Student: Which surface of the target, a histone from a Chloroflexota bacterium, does this 83-residue minibinder cover?
The target sequence is MSESTNELRKAARAAAKDVRKLADRHLPELRKSTKAIIDKDLPRVRATVRKELPKAIEAVREELPKAVEAFKKELRRRKGR
The starting binder is SSEIEKAINKLINIEIKLNNTLKDIVKGEDLSKKVRKRFEKQLKKAKKLLKAAKKASPAEKLDLLDQAIDIYANLIEAIADNA

Here is the predicted structure of the unmutated complex.
């Protein structure tokens, strides 16, 4: 097994894990927030969601493309590009 | 509420951009014809989920986004196995 193939597989596992980890971290919180607003529209619950939701969205927006881009860079490195 | 739905729609757009990036990766890799066709089919499936998510209720949007994420994570590993 070549060293280049091992590095590519490591990068792929890390990227796939990061993609799944980000989804697992943020989607359940969004589901909970969605249910809380639908079931009960209290000013305090709405205020908390408004404060926390942009943070979760920004984390996904920043981190998810980075994980895939890191994988893309490793593919280029393997091909000498 | 409208704010939650807008935030979930932003996630849909992020996943669409992810789809396009993975499509570029698949296009740029020296893959066999059969493997490339298989990966392109998976990307089309994920894109259909995202298009359906745009029309779905907020809870359904999140379920469809989760399914698309699974496709992307599995595809990343599959590309590495075949590249």

Tutor: It covers helical faces where hydrophobic side chains lie among arginines and lysines. Binder helix 1 runs along the target from about L53 to K72, and helix 3 from L8 to R31. None of these binders has been made or tested; structures and binding effects alike are computed.

Student: Binder loop residue E29 rests on target L75 and forms a salt bridge with K79. Keep or toss E29N?

Tutor: Toss; predicted binding worsens. The mutant has no reliable pose, but neutral asparagine cannot form that salt bridge, which may explain the loss.

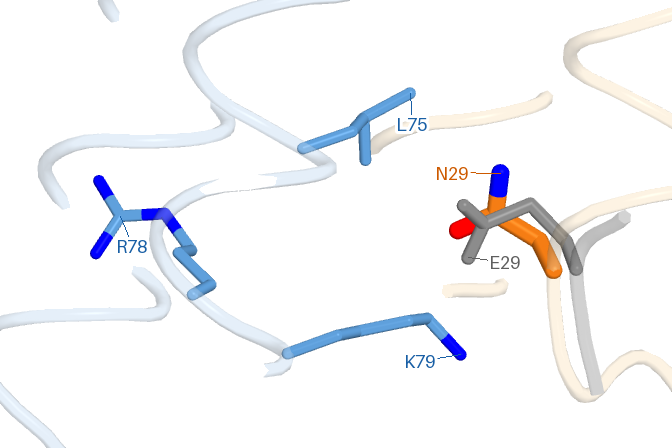
E29N near target L75, R78 and K79, with the old side chain gray, the new one orange and target residues blue. In every panel, a dashed line is a polar contact in that particular model; only those that persist from model to model count as bonds in the text.

Student: In helix 1, L11 touches target I57 and V60, and I25 touches K72. What is expected of L11I+I25W relative to the running best?

Tutor: Binding is likely impaired, and the placement is uncertain. Isoleucine branches near the backbone and tryptophan is bulky, so either might spoil a close fit.

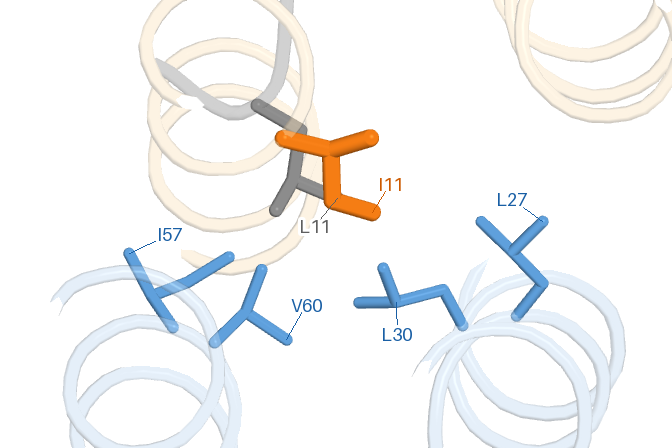
L11I overlaid on the earlier pose, near target I57 and V60.

Student: T21 in helix 1 lies against target V68, and N74 in helix 3 hydrogen-bonds to R20. Would T21D+N74W lose grip?

Tutor: No, its predicted grip tightens greatly, making it the running best. D21 only grazes target K72, and W74 has no lasting target contact. Binder E77 gains target R13, while A80 trades F71 for R9. Aspartate may suit the nearby lysine, but these contacts hardly explain so large a gain, and neither change can be credited alone.

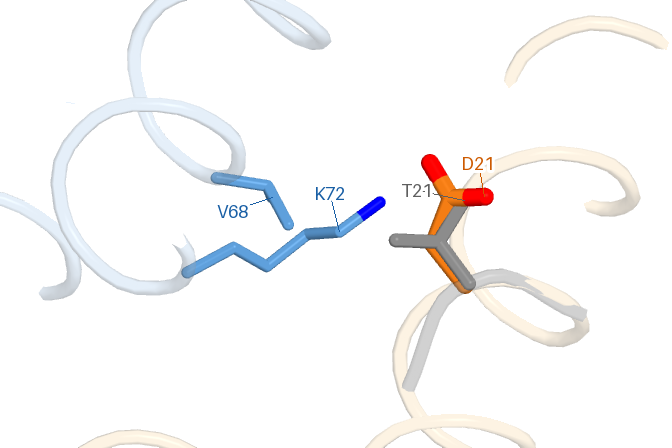
T21D beside target V68 and K72.

Student: In helix 3, L62 sits against target L30 and R31, and D81 pairs with R9. What's the binding verdict on L62R+D81P?

Tutor: Unfavorable: much weaker predicted binding, with no dependable pose. Arginine would bring positive charge to target R31, while proline removes an acid and may distort the helix end. Either could be responsible.

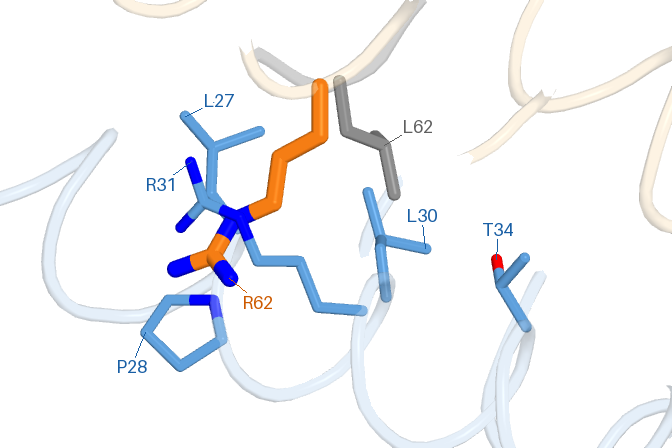
L62R superimposed on the earlier pose, near target L30 and R31.

Student: Binder I25 now touches target K72 and L75. What verdict would you give I25Y?

Tutor: Unfavorable; computed binding falls sharply, and the complex is not confidently placed. With only this change made, I infer that a large aromatic ring fits poorly here, consistent with the earlier mutant containing I25W.

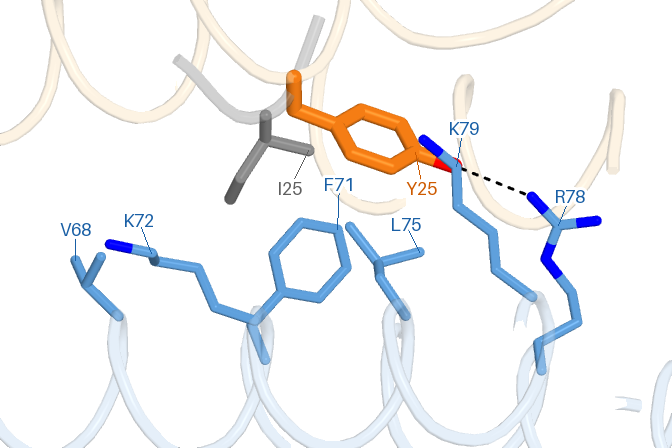
I25Y among target F71, K72 and L75.

Student: In helix 1, A7 contacts target L53 and I57, and L11 contacts V60. Is A7R+L11Q one to keep or toss?

Tutor: Toss; predicted binding is far worse. There is no trustworthy pose to inspect. Glutamine puts a polar group at a hydrophobic contact, and arginine adds positive charge against a basic target, so both are suspects.

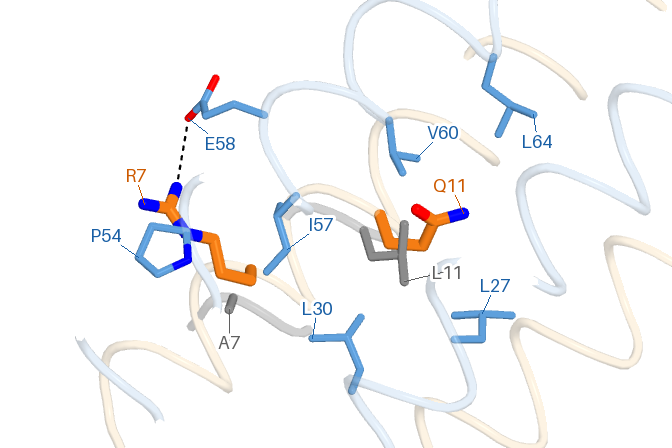
A7R+L11Q near target P54, I57 and V60.

Student: In helix 3, D66 forms salt bridges with target R20 and R31 and touches L27, while D70 pairs with R20. How should D66E+D70E compare with the running best?

Tutor: Binding is likely much impaired, and no clear pose emerges. Both charges are preserved, but glutamate reaches one carbon farther, perhaps misplacing the acidic groups.

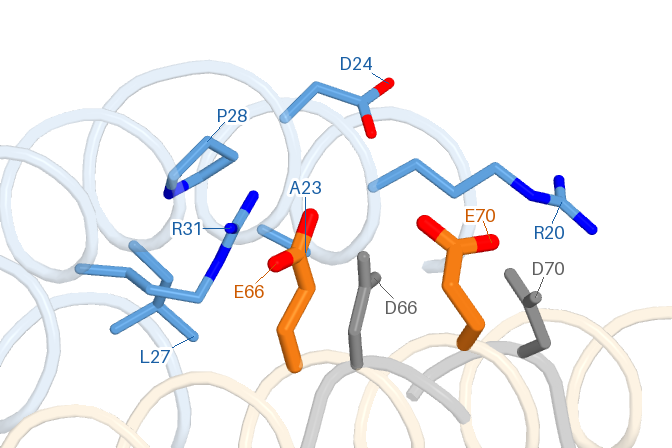
D66E+D70E near target R20, D24 and R31.

Student: Binder I4, early in helix 1, touches target T34 and L53, and D66 still pairs with R20 and R31. Would I4L+D66E loosen the grip?

Tutor: Yes, the modelled grip loosens greatly. L4 retains its partners, though binder I14 loses target V60. E66 keeps L27 and R31, but loses R20 and comes close to target D24. Repulsion between those acids is a plausible cause, although I4L may contribute.

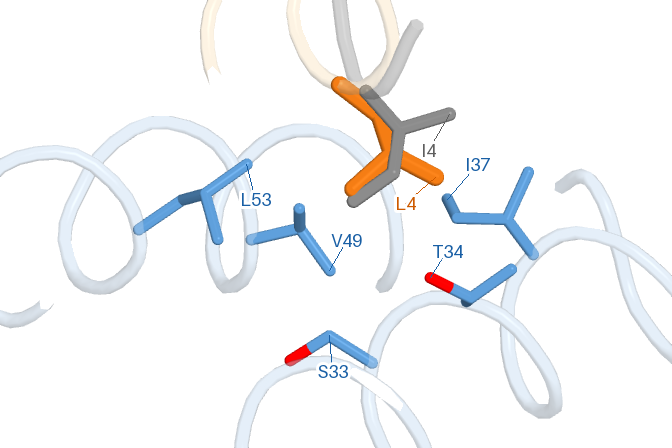
I4L beside target T34, I37 and L53.

Student: Late in helix 3, E77 lies against target R13 and A16, and D81 pairs with R9. What's the verdict on E77D+D81H?

Tutor: Unfavorable: binding is predicted to be far weaker, and the pose is unresolved. Aspartate has less reach and favors helices less than glutamate, while histidine gives up the negative charge facing target R9. Their effects cannot be separated.

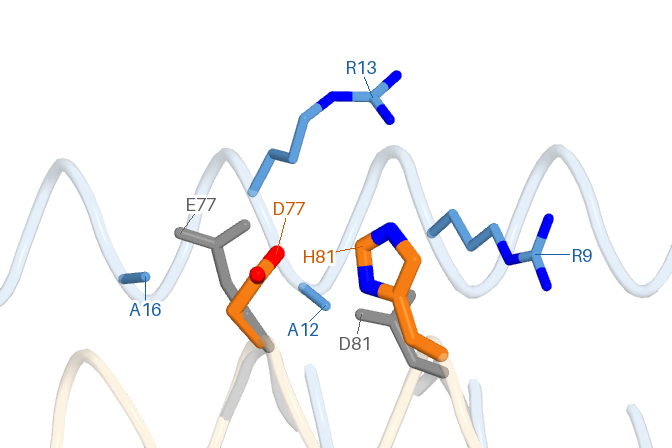
E77D+D81H near target R9, R13 and A16.

Student: Binder I4 meets target T34 and L53, and D70 pairs with R20. How would you judge I4T+D70Q?

Tutor: Unfavorable; expected binding drops steeply. T4 keeps only L53, and Q70 just brushes R20, A23 and D24. Helix 1 appears to shift: E3 loses its salt bridge to target R50, and A7 trades L53 for P54. Reduced hydrophobic contact and lost charge pairing probably both matter.

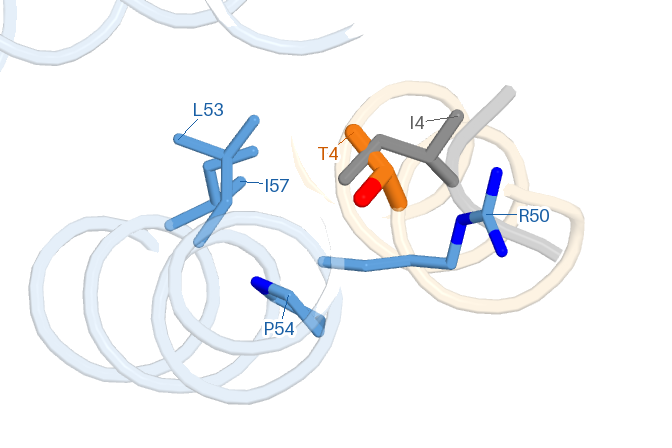
I4T near target R50, L53 and P54, with the old binder overlaid on the new pose.

Student: Binder A7 touches target L53 and I57, while D66 touches L27 and pairs with R20 and R31. Keep or toss A7E+D66R?

Tutor: Keep; predicted binding improves, and this becomes the running best. E7 lies against target L53 and P54. R66 stretches along A23 and L27 and forms a salt bridge with D24, while binder E77 picks up R20. Arginine may complement the same acid that glutamate seemed to repel, though A7E could share the credit.

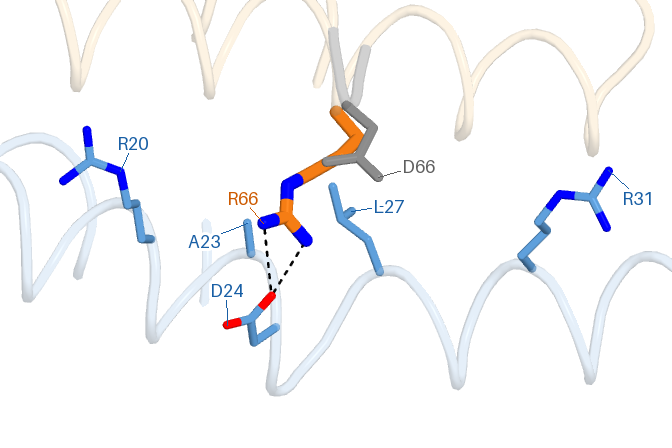
D66R among target A23, D24 and L27.

Student: Binder L11 contacts target I57 and V60, and A73 in helix 3 contacts A16 and R20. What do you expect from L11G+A73L against the running best?

Tutor: Binding is likely far poorer. G11 scarcely reaches V60 and R61. L73 adds V19, but binder I69 loses target A23 and I4 loses I37. Glycine probably leaves a cavity and weakens the helix, while leucine may crowd a spot sized for alanine.

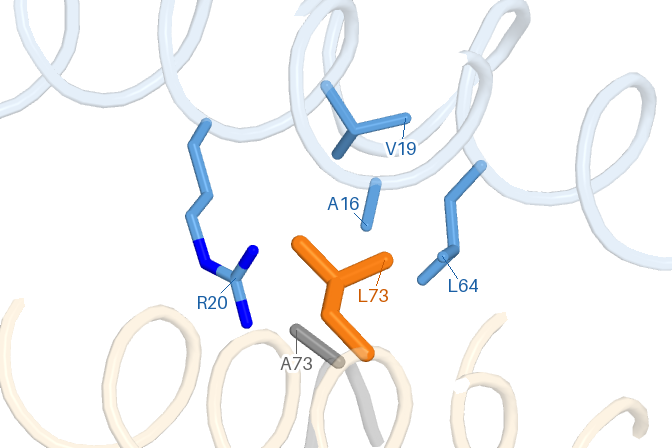
A73L against target A16, V19 and R20.

Student: A80, near the end of helix 3, nestles against target L8 and R9. Would A80G lose grip?

Tutor: Yes, its predicted grip loosens. G80 makes only glancing contact with R9 and A12. New salt bridges, from binder E29 to target R78 and D81 to R13, do not compensate. Alanine's methyl group probably supplies both packing and helix stability.

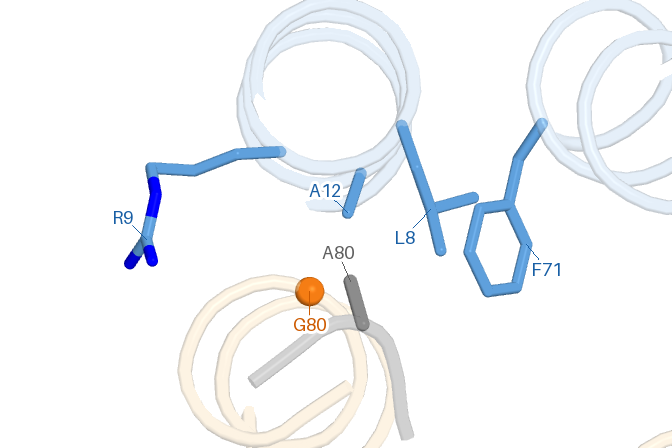
A80G near target L8, R9 and A12.

Student: Binder D21 now forms a salt bridge with target K72, and R66 pairs with D24 while touching A23 and L27. What's the binding verdict on D21K+R66E?

Tutor: Unfavorable: much weaker computed binding, without a convincing pose. Each reversal would turn attraction into repulsion, with lysine facing K72 and glutamate facing D24, though neither is tested alone.

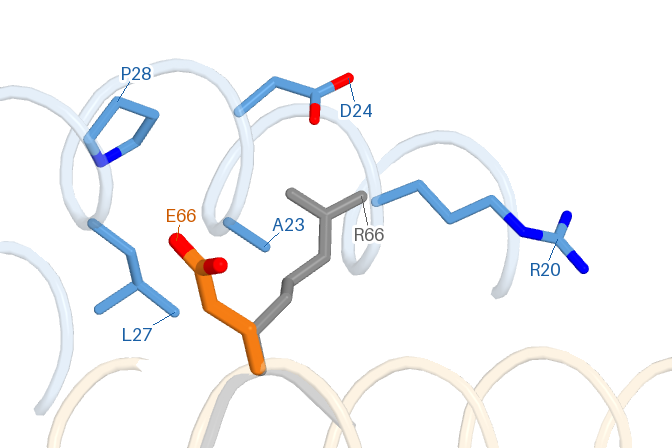
R66E placed on the earlier pose, near target A23, D24 and L27.

Student: The binder's terminal residue, A83, makes a backbone hydrogen bond to target R78. What verdict would you give A83L?

Tutor: Favorable; predicted binding goes up, so it is carried forward. L83 retains that bond and reaches target L8. Binder A80 and D81 gain backbone hydrogen bonds to target R9, and K10 gains contact with R61. The larger hydrophobic side chain probably helps anchor the tail.

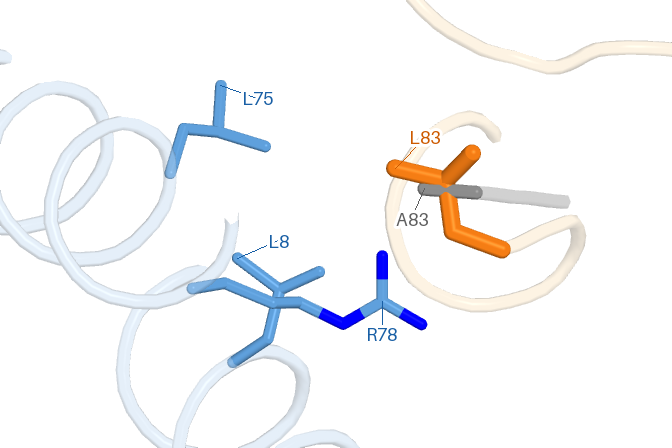
A83L beside target L8, L75 and R78.

Student: L18, within helix 1, rests on target L64 and V68, and E29 lies against and pairs with K79. Keep or toss L18P+E29N?

Tutor: Toss; modelled binding worsens greatly. P18 keeps those partners and adds P65, but N29 only skims L75 and K79, and binder E7 loses target L53 and P54. E29N was already unfavorable alone, and proline probably adds to the damage by disrupting the helix.

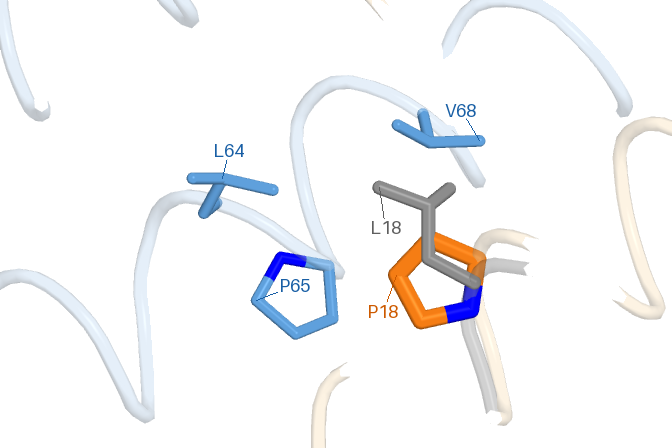
L18P against target L64, P65 and V68.

Student: Which design comes out best overall?

Tutor: The one carrying A7E+T21D+D66R+N74W+A83L, which has a confidently modelled interface and is predicted to bind far better than the start.
Its sequence is SSEIEKEINKLINIEIKLNNDLKDIVKGEDLSKKVRKRFEKQLKKAKKLLKAAKKASPAEKLDLLRQAIDIYAWLIEAIADNL

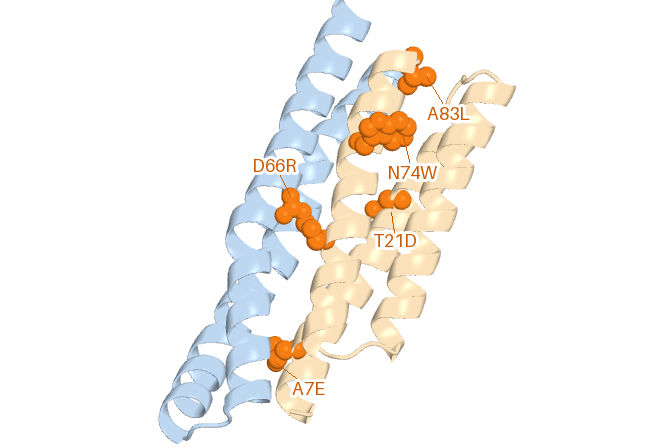
The final complex, with the target pale blue, the binder pale orange and side chains differing from the start shown as orange spheres.

Student: So what does this target want from a binder?

Tutor: The predictions favor aliphatic side chains along helix 1: I4 against target I37 and L53, L11 against I57 and V60, L18 against L64 and V68, and I25 against L75. On helix 3 they favor L62 against target L30, I76 and I79 against F71, and small alanines at 73 and 80. Just beyond it, L83 reaches target L8.

Charges should match their local partners. Binder E3, D21, E29, D63, E77 and D81 face target R50, K72, K79, R31, R20 and R9, respectively, whereas position 66 appears to suit arginine, which reaches target D24.

The predictions argue against aromatic bulk at binder position 25, glutamate at 66, lost charge pairs, and glycine or proline in the contact helices. The evidence is clearest for E29, I25, A80 and L83, each examined by a single change; the other preferences rest on paired changes or modelled contacts.